Editing a minibinder against a DUF2520 domain-containing protein

The surface this binder covers is a largely helical, leucine-rich stretch of a DUF2520 domain-containing protein from Chitinilyticum, with loops adding aromatic and polar side chains. The binder has 73 residues and three helices. All structures and binding effects here are inferred by computation, and none has been measured.

Target sequence: MARPALLVICQPDIGALLTRRWENRPPDAQWQLCSPEQLPGQQADALLLVQQPLAMALAMAATCQLPCADVALLPNPAAAEYGFMLAAGGQPAALDLFAPLLDTLAPLPQGWLHSGPIASASFCGELVLRLGSNGLAPLLAGLSQQFQAQPLGSPTDQQQLLLALQQFMGTQLDSLRSLRMLAEHYLQQTGDGMQPFVPHHHQTRQFGLYAESASQSPAAQLARLLLAILPAGQ

Starting binder: NIELLRGLFTLIILLVYSAAYKKASENPENIEEAFETVARKTKTSARVVKNPKSEEELEKGIIELLKILIEVI

Each round edits the parent sequence, meaning the best design so far. Target residues are labelled as such; all others are the binder's.

Round 1 puts tyrosine in place of Phe35, which rests against target Met85 and Pro107 from helix 2. The prediction is an improvement on the parent sequence, and the edit is kept. Tyr35 holds both contacts and adds target Leu108, probably because the hydroxyl extends a ring that already fits.

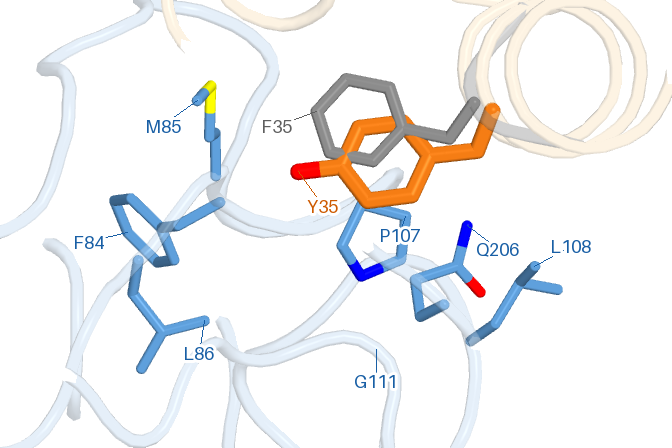
Tyrosine (orange) in place of Phe35 (gray), with target Met85, Pro107 and Leu108 (blue). Here and below, any dashes link polar atoms that lie close in one sampled model; the description keeps to bonds found in a majority of the models.

Round 2 tries tyrosine in place of Glu32, a helix 2 neighbor of target Leu108. This binder is predicted to underperform the parent sequence. Tyr32 hydrogen-bonds to target Arg25 and meets target Tyr82 and Pro107, but leaves its old partner. A negative charge may suit the nearby arginine better.

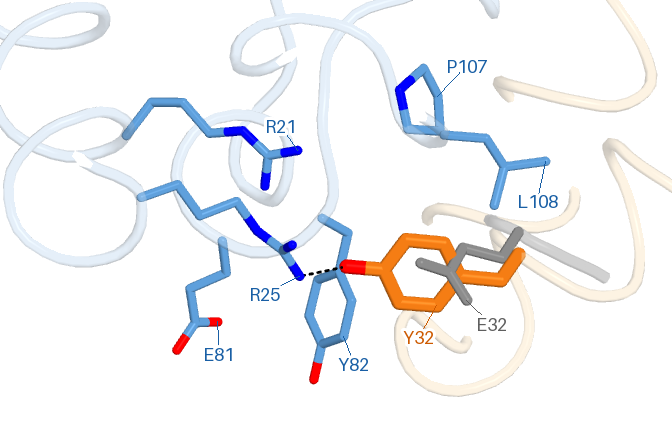
Tyrosine in place of Glu32, with target Arg25, Tyr82, Pro107 and Leu108.

Round 3 places alanine instead of Ser25, which hydrogen-bonds from helix 1 to target Asn76. Once edited, the binder is expected to grip about as tightly as the parent sequence, which stays. Ala25 only grazes the asparagine, suggesting that the bond adds little, perhaps because water can replace it.

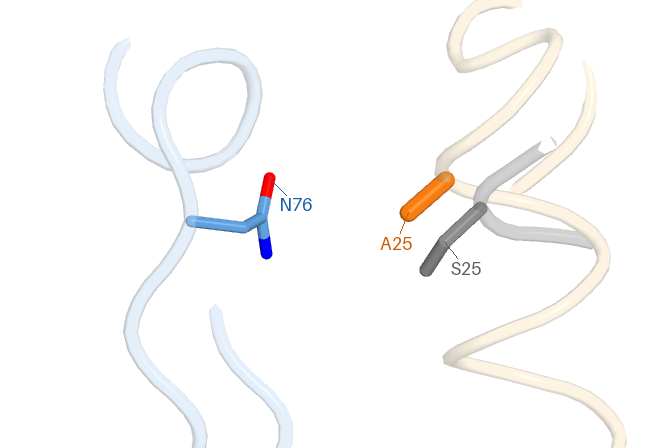
Alanine in place of Ser25, beside target Asn76.

Round 4 combines valine in place of Ile13, against target Leu209, with glycine in place of Ala46, against target Gly208. The computed result is a regression from the parent sequence. Val13 keeps its partner, while Gly46 scarcely reaches its own. Smaller side chains may loosen packing on this target loop, though neither edit is isolated.

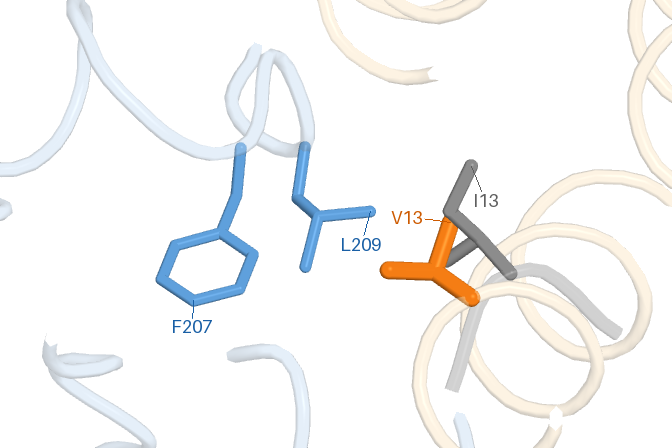
Valine in place of Ile13, with target Phe207 and Leu209.

Round 5 has glutamine in place of Gly7 and leucine in place of Ile70. The glycine brushes target Gln221, Leu222 and Leu225, and the isoleucine brushes target Ser144. This binder is predicted to fall far short of the parent sequence. It cannot be placed reliably, so its contacts are unknown. Glutamine might crowd the spot where helix 1 approaches the target helix.

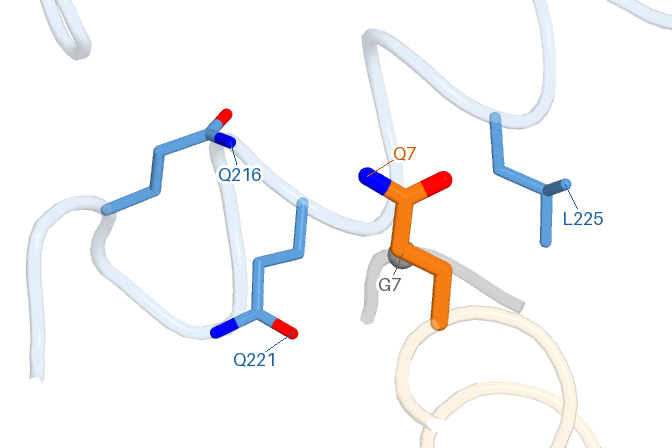
Glutamine in place of Gly7, with target Gln216, Gln221 and Leu225.

Round 6 edits helix 3, with methionine in place of Glu59, which hydrogen-bonds to the backbone of target Gln158, and phenylalanine in place of Leu66, which touches target Phe147. The modelled grip is about as tight as before, so the parent sequence stays. Met59 lies against target Gln158 and Leu161, and Phe66 against target Leu140 and Leu143. New nonpolar packing may simply offset what is lost.

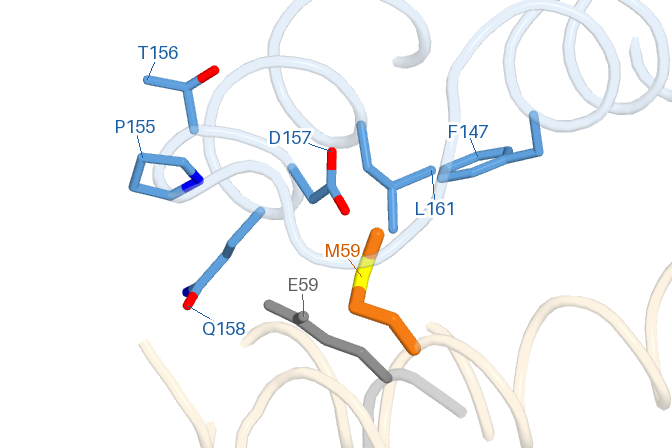
Methionine in place of Glu59, with target Gln158 and Leu161.

Round 7 puts tyrosine in place of both Asn1 and Leu5, which meet target Gln158 through a backbone hydrogen bond and packing, respectively. The prediction is a large regression from the parent sequence. Neither tyrosine finds a lasting partner, and nearby Leu4 and Leu8 lose contacts. The tip of helix 1 may accommodate the pair of bulky rings poorly.

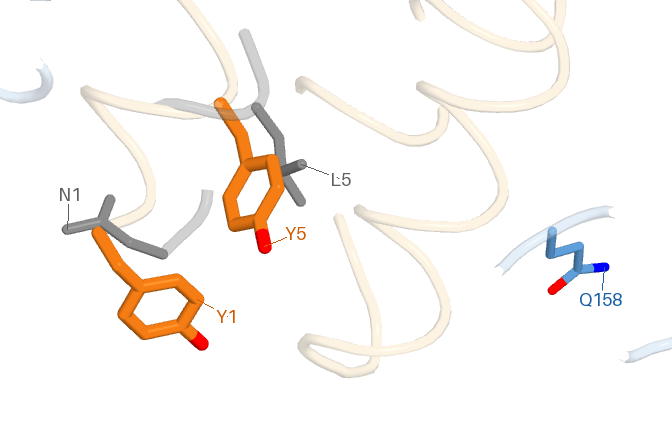
Tyrosines in place of Asn1 and Leu5, with target Gln158.

Round 8 tries lysine in place of Ser18, which touches target Met85 from helix 1. This binder is predicted to underperform the parent sequence by a wide margin. Lys18 keeps that contact and adds target Val128, while the start of the binder loses its hold on target Gln158 and Leu162. The local contacts do not explain the drop.

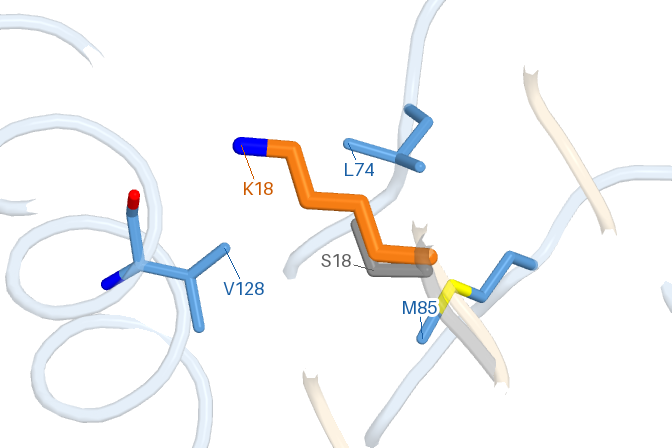
Lysine in place of Ser18, with target Leu74, Met85 and Val128.

Round 9 brings histidine in place of Tyr17 and arginine in place of Lys43. The tyrosine sits against target Met85 and Phe207 and hydrogen-bonds to target Gln206; the lysine has no consistent partner. The binder is now expected to grip more tightly than the parent sequence, and both edits are kept. His17 preserves the packing without the hydrogen bonds, and Arg43 skims target Arg205, Gln206 and Gly208. The binder shifts, with Tyr35 bonding to the backbone of target Gly111. The smaller ring may permit better seating, but the credit belongs to the pair.

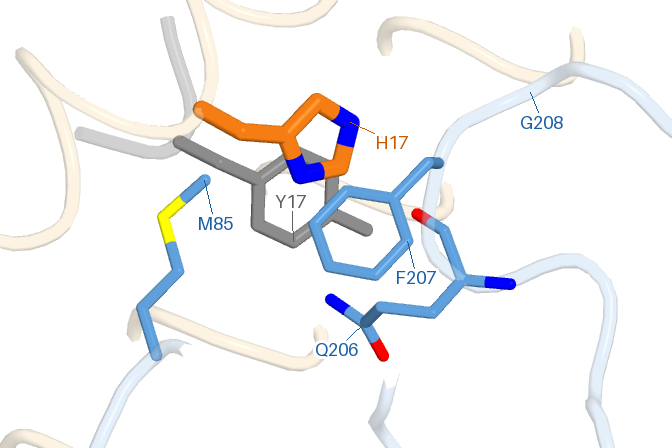
Histidine in place of Tyr17, with target Met85, Gln206 and Phe207.

Round 10 pairs glutamine in place of Gly7, still close to target Gln221, Leu222 and Leu225, with valine in place of Ile13, which lies along target Phe207, Gly208 and Leu209. The computed outcome is a steep regression from the parent sequence. No dependable bound arrangement emerges. Both variants carrying Gln7 share this fate, which suggests crowding, although that edit is never tested alone.

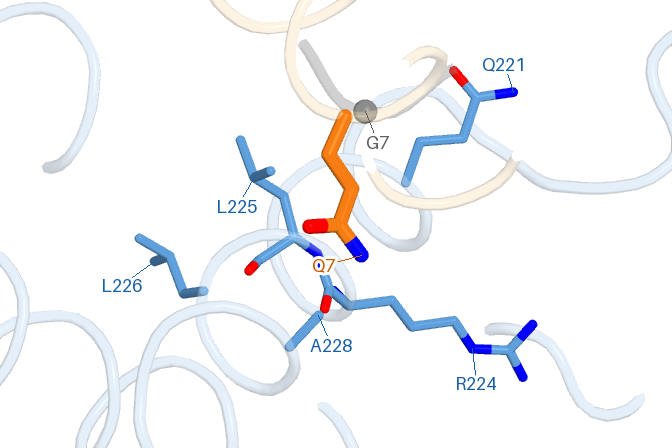
Glutamine in place of Gly7, overlaid on the parent's pose, with target Gln221 and Leu225.

Round 11 uses lysine in place of Ser18, against target Met85, and glycine in place of Ala46, against target Gly208. This binder is predicted to outbind the parent sequence, and both edits carry forward. Lys18 lies against target Met85 and Val128 and now hydrogen-bonds to the valine's backbone, while Gly46 lightly meets target Gly208 and Tyr210. Notice that each edit appeared earlier in a losing variant. The shifted pose, the room left by glycine, or both may let lysine's amino group find a partner.

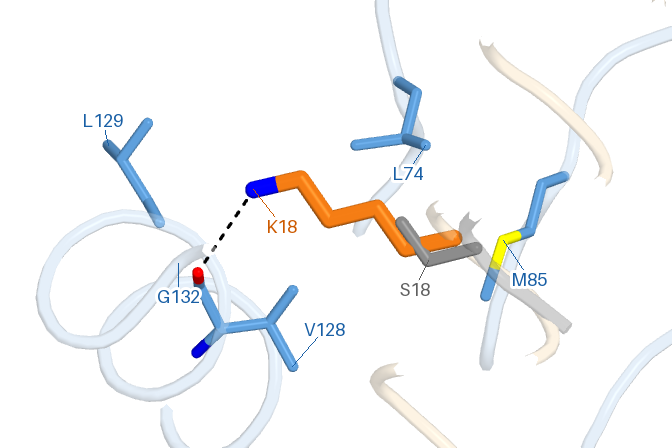
Lysine in place of Ser18, with target Met85, Val128 and Gly132.

Round 12 puts alanine in place of Lys50, a loop residue resting on target Tyr210. Once edited, the binder is expected to grip far more loosely than the parent sequence. Ala50 hardly reaches target Tyr210 and Ser213. Lysine's long chain probably covers the aromatic ring as a methyl group cannot.

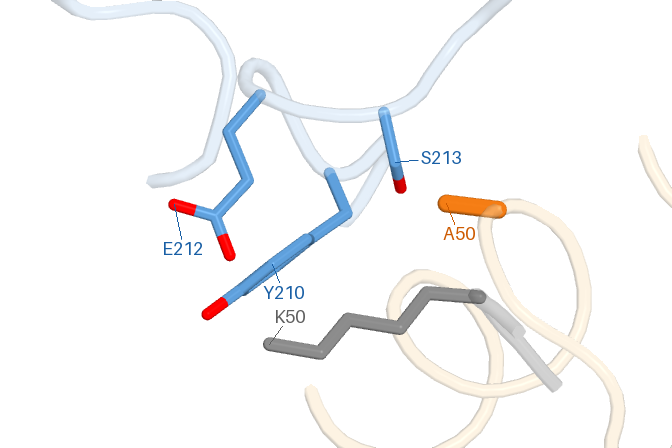
Alanine in place of Lys50, with target Tyr210, Glu212 and Ser213.

Round 13 has valine in place of Thr42, which skims target Gln206, Phe207 and Gly208, and leucine in place of the terminal Ile73, against target Ala137 and Leu140. The prediction is a large regression from the parent sequence. Val42 remains peripheral, Leu73 loses target Leu140, and the start of helix 2 loses target Ala78 and Tyr82. Either edit could be disturbing how the binder sits.

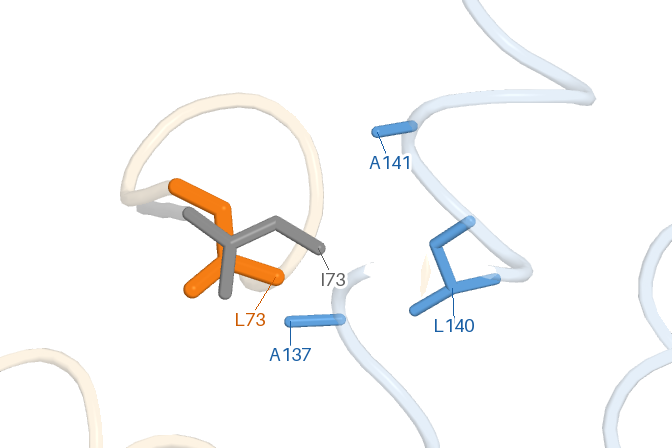
Leucine in place of Ile73, with target Ala137, Leu140 and Ala141.

Round 14 tries serine in place of Phe9, which presses on target Leu209 from helix 1. This binder is predicted to perform far below the parent sequence. Ser9 makes no stable contact, and distant hydrogen bonds to target Asn76 vanish. A small polar group likely leaves the leucine uncovered.

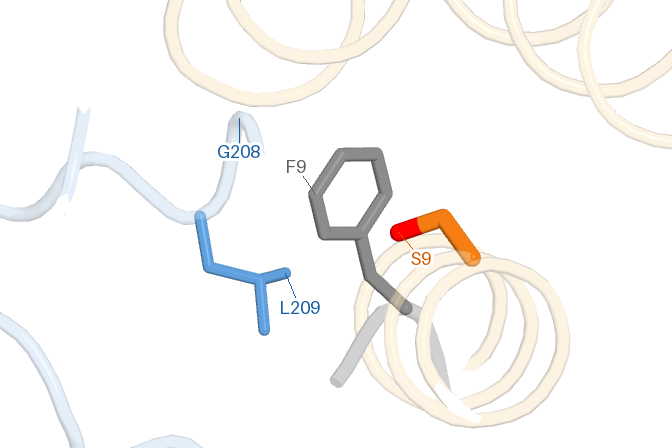
Serine in place of Phe9, with target Gly208 and Leu209.

Round 15 puts methionine in place of Leu14, the helix 1 partner of target Val128. The modelled grip is much looser than that of the parent sequence. Met14 meets target Leu222 instead, and Lys50 loses target Tyr210. Branched leucine may fit here better than a flexible, unbranched chain.

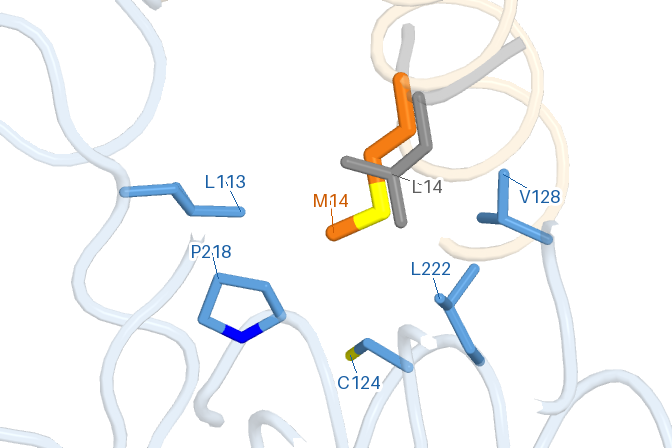
Methionine in place of Leu14, with target Val128 and Leu222.

The best design comes from round 11 and is predicted to be far better than the start. It carries His17, Lys18, Tyr35, Arg43 and Gly46.

Final binder: NIELLRGLFTLIILLVHKAAYKKASENPENIEEAYETVARKTRTSGRVVKNPKSEEELEKGIIELLKILIEVI

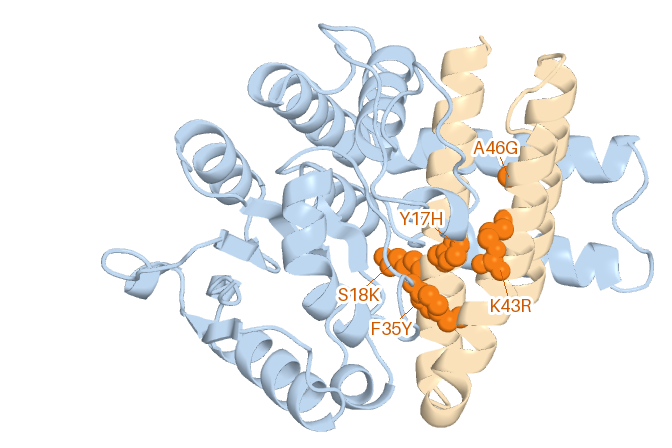
The final complex, with the target pale blue, the binder pale orange and the changed side chains as orange spheres.

The predictions favor a nonpolar face on helix 1: Phe9 and Ile13 on target Leu209, Leu11 on target Leu222 and Leu225, and Leu14 on target Val128. Around target Met85 and Pro107 they favor rings, namely His17, the unedited Tyr21 and Tyr35, with both tyrosines hydrogen-bonding to the target backbone. Long side chains at binder positions 43 and 50 appear to suit the target stretch from Arg205 to Tyr210. Lys18 is favored only in the company of His17, Arg43 and Gly46.

They disfavor serine at binder position 9, methionine at 14, tyrosine at 32, alanine at 50 and paired tyrosines at 1 and 5, and they hint that position 7 should stay small. Extra contacts alone do not ensure a predicted gain, so each edit needs judging in the sequence that carries it.